# Tuning a minibinder against 4-hydroxy-4-methyl-2-oxoglutarate aldolase

The target was 4-hydroxy-4-methyl-2-oxoglutarate aldolase from Gammaproteobacteria, and the binder was a helical miniprotein of 81 residues.

Target sequence: MDQVQDIPKVADLCDAYRSTVKVLSPIFYDFGGKASFSGPAVTVKCFEDNTAVKALSLTEGHGRVLVVDGGGSPRCALLGDNLAMNLLNNGWLGAVIYGYIRDRAELAALPIGIKALGANPLRSAKEAPGVVGNPVEFAGQIIQNGDVIYADEDGIIILNHR

Starting binder: SNEALVEEYGALLVRAAEYFIDMVENRGLDLETQTRLMYKMEAADEALENNDGSDEDVAALEELVEEFEEAVDEAEEALDQ

Folding the sequences together gives this model.
């Protein structure tokens, strides 16, 4: 089977599955070297502490998408170049971060999709580690662990198969 | 050599982290244990990232990686019960 790099356009998926698609509010910017990515979500709930994000980045992604509910806190970054490199090297296809990132130039050079609210130069604290696998809620949607994420230049959707 | 030990403990850390995350994702590890193991993992990873190659830093790394690995093993055994 030849390797297929085409991910369906999010707009086309919305046209085809209008009644079932869930669309995240358009509050995210692209920071990675790829705008298009898709895969099953691994959810993290955390607040100004990226320990759970780091834990997942050290392990195999198996073509999944990291989905981080960081509470939208603008006070520190949850992801920088080291963790993004871990994600790439371990087979994660992208990350959707309700929160902030740093090391923008380095992230833009990595062939991985990274959606986030913006950049902040401060690293996160180590106050309370996150929780992996629970439902998260941001951008107008509840996102379950395992939900299938599609993202591109037009937005981010959840679209699960039957 | 200290360089070789640091490399060995780094590999052990990653292996333990994989067992830990599998328990979190697939085996219903409770939140209190997840939290405790997350902190132990972070301490070991920080010791790895900041290791200056001295005997003192390598010994600290060894202790923290072993503490994490043991805690992961105990959690796994508890789930097997």
């Amino acid at each position: 089977m030849d390797q297929v790099q085409d991910i369906p356009k999010v707009a086309d998926l919305c046209d085809a599955y209008r009644s079932t698609v869930k669309v995240l509010s358009p509050i995210f910017y692209d920071f990675g070297g790829k705008a298009s990515f898709s895969g099953p979500a691994v959810t993290v709930k955390c607040f100004e502490d990226n320990t759970a994000v780091k834990a997942l980045s050290l392990t195999e992604g198996h073509g999944r998408v990291l989905v981080v509910d960081g509470g939208g806190s603008p006070r520190c970054a949850l992801l920088g170049d080291n963790l993004a490199m871990n994600l790439l090297n371990n087979g994660w296809l992208g990350a959707v971060i309700y929160g902030y990132i740093r090391d923008r130039a380095e992230l833009a050079a990595l062939p991985i999709g990274i959606k986030a609210l913006g950049a902040n130069p401060l690293r996160s604290a180590k106050e309370a580690p996150g929780v992996v696998g629970n439902p998260v809620e941001f951008a107008g949607q509840i996102i379950q662990n395992g939900d299938v994420i599609y993202a591109d230049e037009d937005g981010i959707i959840i679209l699960n198969h039957r | 050599s200290n360089e070789a030990l640091v490399e060995e403990y780094g590999a052990l850390l990653v292996r333990a982290a994989e067992y830990f995350i599998d328990m979190v994702e697939n085996r219903g590890l409770d939140l209190e244990t997840q939290t405790r193991l997350m902190y132990k993992m972070e301490a070991a990873d920080e010791a790895l990232e900041n290791n200056d190659g001295s005997d003192e830093d390598v010994a600290a790394l060894e202790e923290l990686v072993e503490e994490f690995e043991e805690a992961v093993d105990e959690a796994e055994e508890a789930l097997d019960q």

The site centered on a target helix carrying T51, A52, K54, A55, L56 and L58, followed by T59. Around it lay strand residue V42, a nonpolar loop stretch from P129 to V132, and the basic residues R64, R123 and K126. The binder faced this surface with helices 1 and 2.

All structures and binding effects here are model predictions, and experiments might show something different. Each design was made from the incumbent, the best binder up to that point, and compared with it.

## 1. E18R and Q34V

Binder E18, on helix 1, rested against target T59, while Q34, on helix 2, only grazed target V131 and V132. Predicted affinity fell sharply. No reliable bound arrangement emerged, so the contacts could not show whether the charge reversal or the shorter, branched valine was responsible.

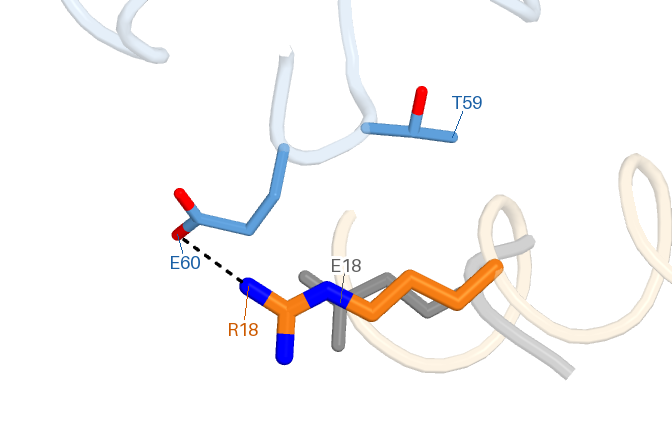
Binder E18R beside target T59 and E60, with the old side chain in gray, the new one in orange and target residues in blue. Each close-up shows one of several predicted models, with close polar atoms joined by dashes; only those that persist from model to model count as bonds in the text.

## 2. E25Y

Binder E25, on helix 1, formed a salt bridge with target R64. Tyrosine here was predicted to be strongly deleterious. Its ring reached target V42, L56, V132 and N145, but the salt bridge was gone and binder M38 lost target A55. The bulky ring may have gained its contacts at the expense of the fit elsewhere.

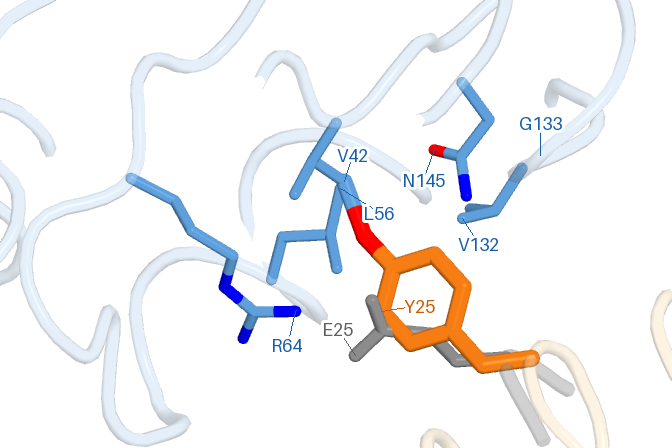
Binder E25Y among target V42, L56, R64, V132 and N145.

## 3. E18N

This edit replaced the binder glutamate lying against target T59 with a shorter, uncharged amide. Predicted binding was greatly reduced. N18 contacted target E60 instead and hydrogen-bonded to its backbone. Binder Q34 gained a backbone hydrogen bond to target V132, while binder Y39 lost one to target A128, suggesting an unfavorable shift across the interface.

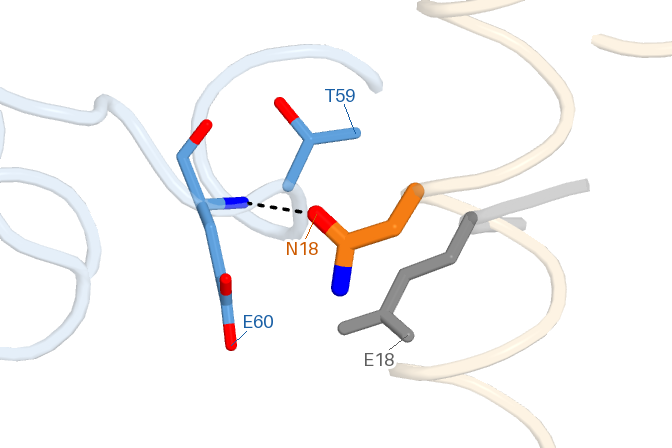
Binder E18N next to target T59 and E60.

## 4. L31I and D45R

On helix 2, binder L31 touched target V131, and binder D45 made a salt bridge with target K54. Together the edits were predicted to be highly deleterious, and the binder could not be placed with confidence. Arginine probably turned attraction to K54 into repulsion, although the isoleucine may also have contributed.

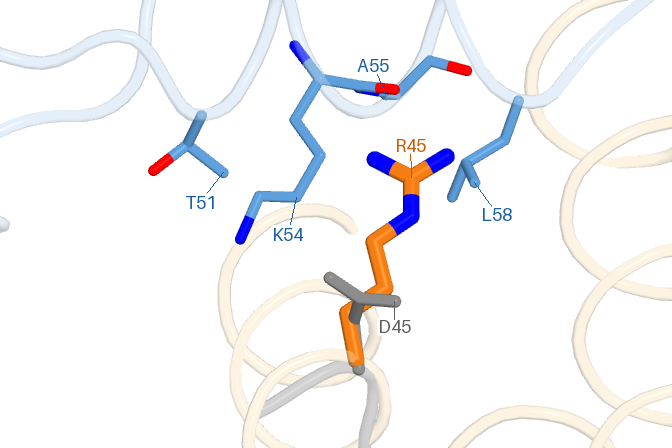
Binder D45R, laid onto the earlier design's pose, with target T51, K54, A55 and L58.

## 5. L31W

Here the binder leucine against target V131 became tryptophan, with no other edit. Predicted affinity fell steeply. There was no dependable pose to inspect, but a plausible explanation is that the large indole ring could not fit beside the target loop.

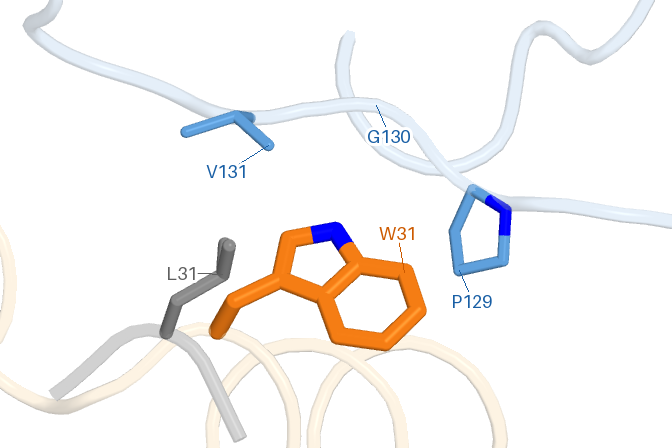
Binder L31W beside target P129, G130 and V131.

## 6. E42A

Binder E42, on helix 2, formed salt bridges with both target K54 and K126. With alanine, predicted binding was reduced. A42 touched target T51 and K126, and binder Q34 gained a hydrogen bond to the target V132 backbone. These contacts apparently did not make up for the lost charge pairing.

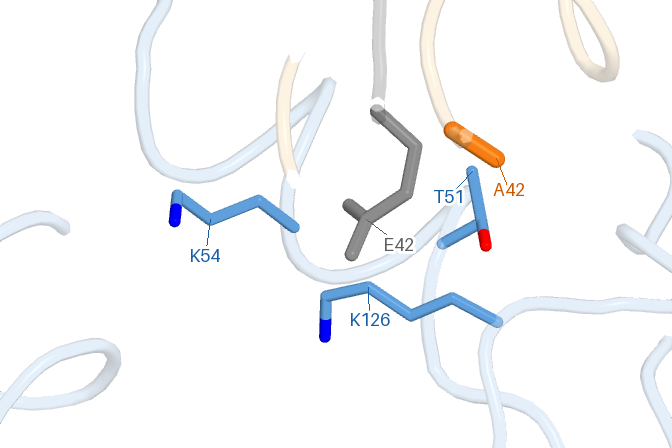
Binder E42A with target T51, K54 and K126.

## 7. M38F and E42K

Binder M38, on helix 2, nestled among target A52, A55 and P129, while E42 paired with target K54 and K126. The combination was predicted to be severely deleterious and gave no trustworthy complex. A rigid ring could have crowded the methionine's niche, and lysine could have repelled the target lysines. The starting binder remained the incumbent.

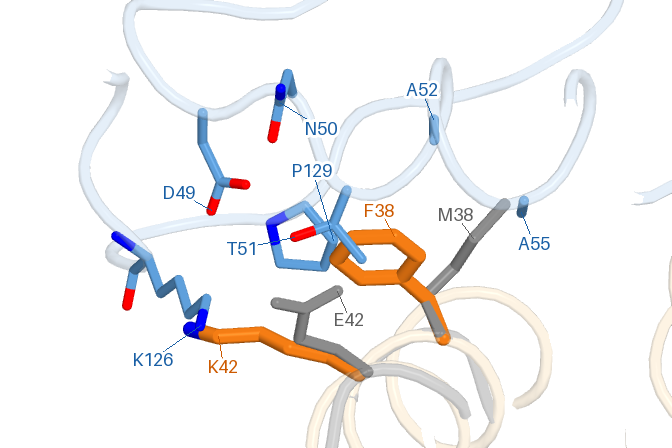
Binder M38F and E42K, laid onto the earlier design's pose, near target D49, T51, A52, A55, K126 and P129.

## 8. M41F

Binder M41, on helix 2, lay against target A55 and L58. Predicted affinity rose markedly, and this design became the incumbent. F41 kept both contacts and added target T51 and K54, so the broad, flat ring probably covered the target helix more fully.

The surroundings adjusted too. Binder Q34 settled against target V131 and hydrogen-bonded to the V132 backbone, while binder T35, M38 and Y39 lost contacts with target P129, A55 and E127, respectively. Binder E42 now sat near the like-charged target D49, without its earlier salt bridges.

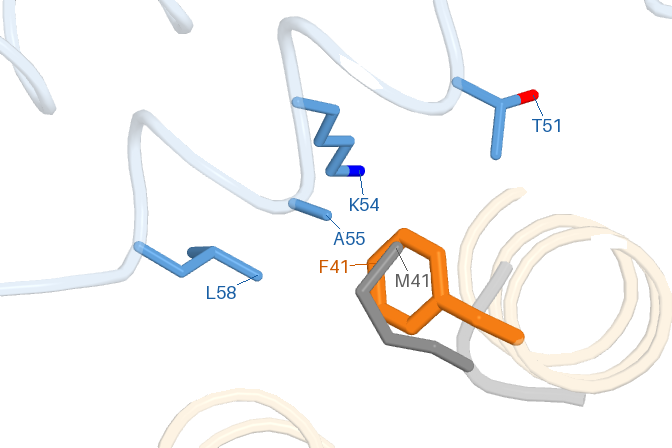
Binder M41F against target T51, K54, A55 and L58.

## 9. L31A

With F41 carried forward, the binder leucine touching target V131 was trimmed to alanine. The edit was predicted to be roughly neutral and was not kept. A31 made no persistent target contact, so the leucine's packing seemed to contribute little. Given the tryptophan result, this position appeared to tolerate lost bulk better than added bulk.

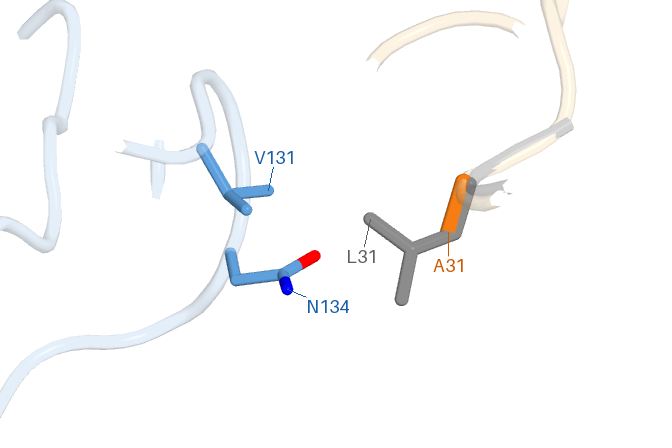
Binder L31A near target V131 and N134.

## 10. L31I and Q34V

Binder L31 contacted target V131, and Q34 lay along target V131 and V132, hydrogen-bonding to the latter's backbone. Predicted binding was drastically reduced, leaving the pose uncertain. Valine cannot make that side-chain hydrogen bond, and both replacements branch at the beta carbon, which tends to suit helices less well. Neither edit was tested alone, so the cause stayed unresolved.

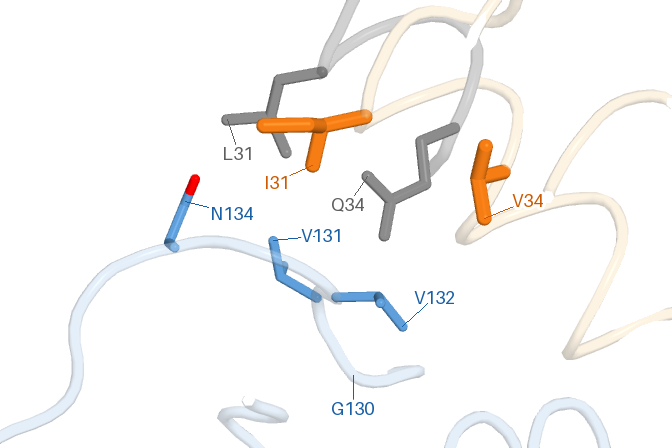
Binder Q34V and L31I with target G130, V131, V132 and N134.

## 11. F41V and E42S

Binder F41 covered target T51, K54, A55 and L58. Its neighbor E42 hydrogen-bonded to target T51 and touched K126, close to D49. Shrinking both brought a large fall in predicted affinity. V41 had no lasting contact, S42 touched only T51, and binder I21 and E46 lost target A55 and K126, respectively. Removal of the ring was a likely contributor, though it was not isolated.

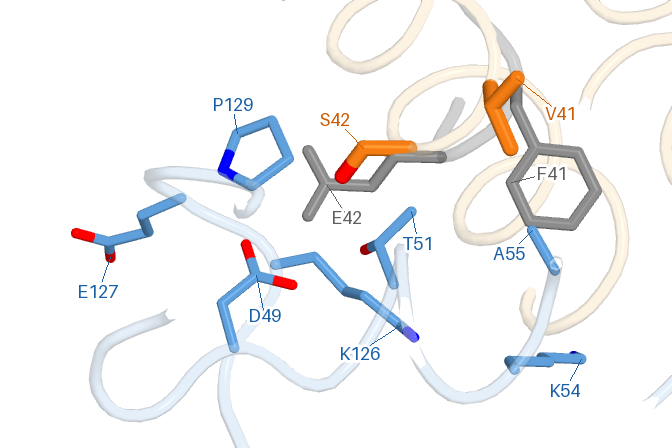
Binder E42S and F41V near target D49, T51, K54, A55 and K126.

## 12. A17L and E42G

Binder A17, on helix 1, only brushed target T59, while E42 contacted target T51 and K126 near D49. The pair was predicted to be beneficial, and both edits joined F41 in the incumbent.

L17 reached target A55, L58 and T59, whereas G42 hardly met T51. Target A55 regained contact with binder M38 and lost it with binder I21. Leucine may have filled unused space, and glycine may have relieved repulsion from D49, but the credit could not be divided between them.

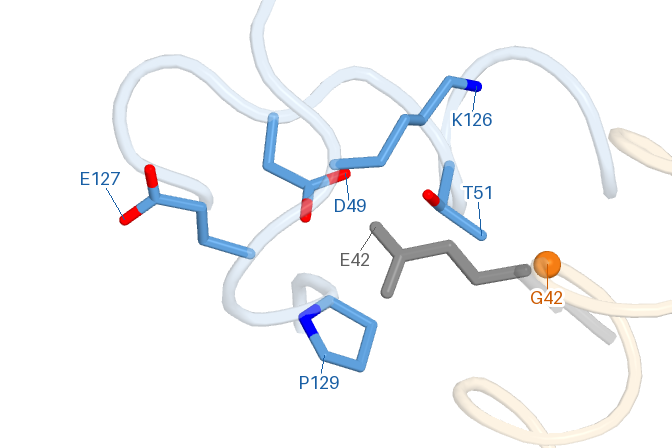
Binder E42G with target D49, T51, K126, E127 and P129.

## 13. M38I

In the incumbent, binder M38 touched target T51, A52, A55 and P129. Predicted affinity fell with isoleucine. I38 kept the other contacts but no longer reached A55, suggesting that methionine's longer, flexible chain better fitted the space between the target helix and loop.

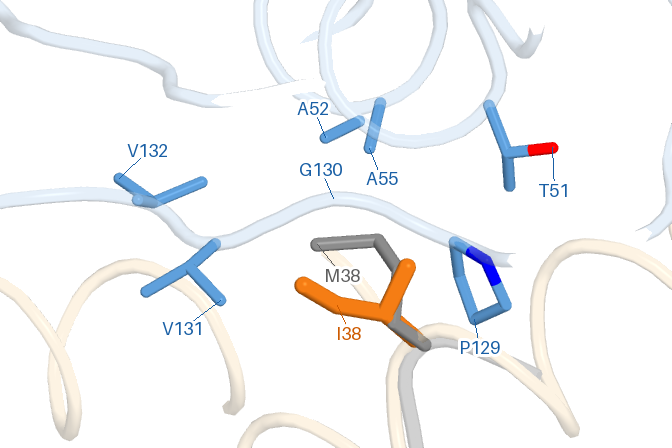
Binder M38I among target T51, A52, A55 and P129.

## 14. E49D

Binder E49, on helix 2, made salt bridges with target K54 and R123. Shortening it left predicted binding essentially unchanged. D49 on the binder still paired with K54 but lost R123, which implied that the arginine bridge added little. The incumbent kept its glutamate.

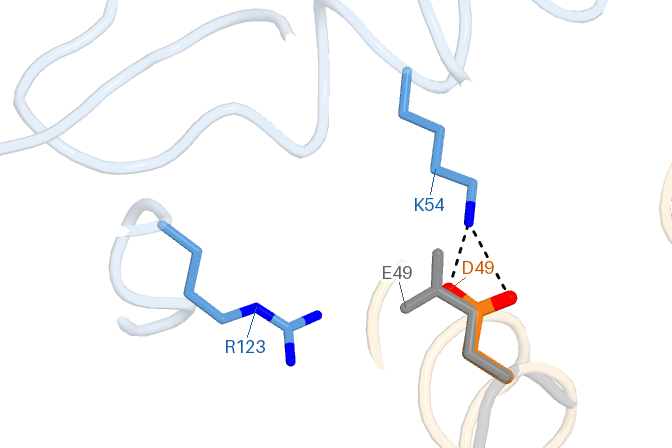
Binder E49D with target K54 and R123.

## 15. L17V and Y39R

Binder L17 contacted target A55, L58 and T59, and Y39, on helix 2, leaned on target P129. The net effect was predicted to be about neutral, and neither edit was retained. V17 held A55 and L58, R39 still met P129, and binder F41 regained target K54. Valine and the aliphatic part of arginine apparently preserved enough packing.

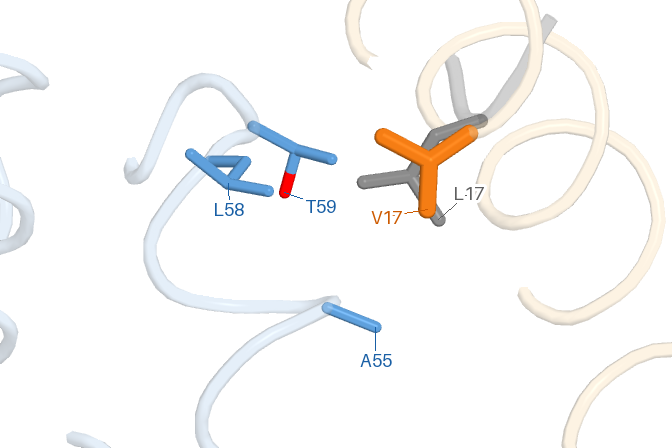
Binder L17V beside target A55, L58 and T59.

## 16. E25I and Q34I

Binder E25 paired with target R64, while Q34 touched target V131 and V132 and hydrogen-bonded to the V132 backbone. Predicted affinity stayed about level, so the incumbent stood.

I25 met target V42 and I34 met V131. Binder E18 engaged target T59 and the backbone of the like-charged E60, while binder M38 and F41 lost target A55 and L58, respectively. The new contacts may have offset the losses, and neither original polar interaction appeared indispensable.

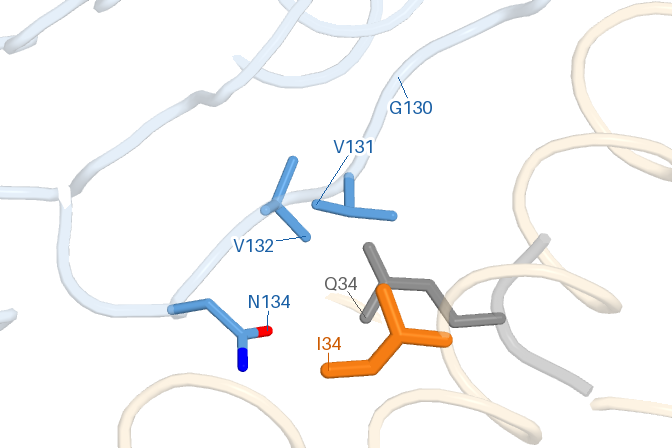
Binder Q34I along target G130, V131, V132 and N134.

## 17. E25H and F41N

This design altered binder E25, the partner of target R64, and F41, which covered target T51, A55 and L58. Predicted binding was reduced. H25 touched target V42, N41 scarcely reached T51 and A55, and binder E18 gained target T59 and a hydrogen bond to the E60 backbone. A small amide probably replaced the ring poorly, though histidine may have shared the blame.

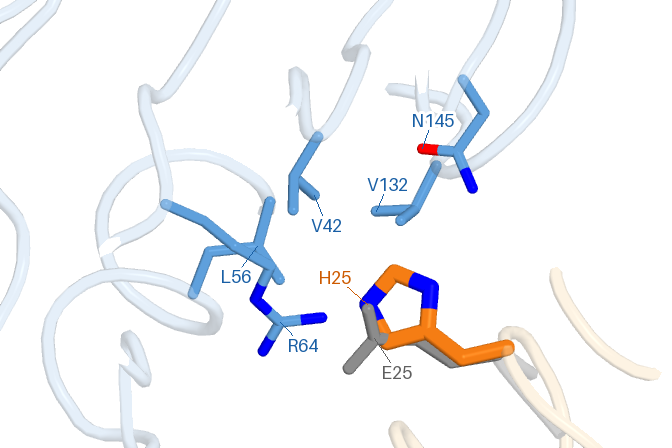
Binder E25H among target V42, L56, R64, V132 and N145.

## 18. L17H

Binder L17 sat against target A55, L58 and T59. Histidine in its place was predicted to be strongly deleterious. H17 touched A55 and hydrogen-bonded to its backbone but lost L58 and T59. A polar ring seemed a poor exchange for aliphatic packing on this largely nonpolar patch.

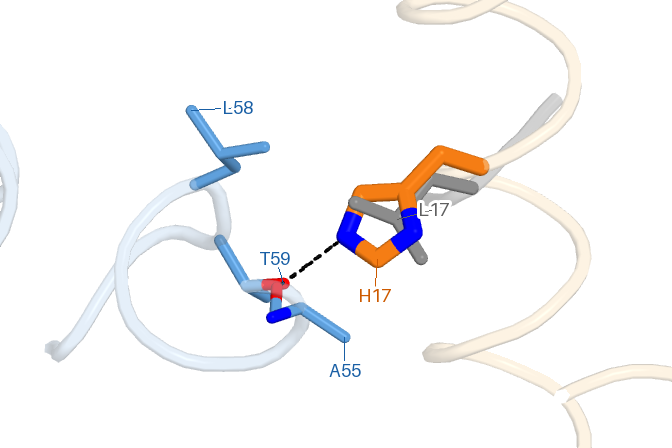
Binder L17H next to target A55, L58 and T59.

## What this target wants from a binder

The best binder overall was design 12, carrying A17L, M41F and E42G. Its predicted binding was greatly improved over the start, and its interface was modelled with confidence.

Final binder: SNEALVEEYGALLVRALEYFIDMVENRGLDLETQTRLMYKFGAADEALENNDGSDEDVAALEELVEEFEEAVDEAEEALDQ

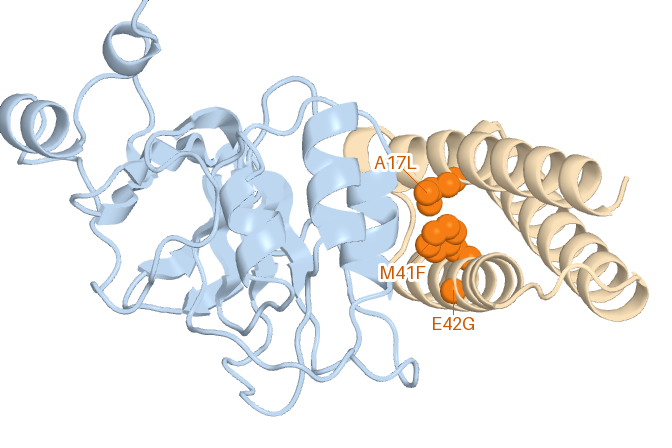
The whole final complex, with the target in pale blue, the binder in pale orange and side chains that differ from the start as orange spheres.

The predictions favored nonpolar coverage of the target surface from T51 to T59. On the binder, that meant phenylalanine at 41, flexible methionine at 38 and an aliphatic residue at 17, either leucine or, alongside Y39R, valine. Binder I21 and V24 extended the packing to target L56 and V132 but were never varied.

Around that core, the favored designs kept acids at binder 45 and 49, facing target K54, and glutamate at 18. Position 42 seemed to depend on context: glutamate beat alanine while it bridged the target lysines, yet glycine was accepted alongside F41 and L17. Binder 25 and 34 worked either as glutamate and glutamine or as a pair of isoleucines, and 31 accepted leucine or alanine.

On the binder, the predictions argued against histidine at 17, asparagine at 18, tyrosine at 25, tryptophan at 31 and isoleucine at 38. Less certainly, because these edits came only in pairs, they also disfavored small residues at 41, positive charges at 18, 42 or 45, and the edits L31I, Q34V and M38F.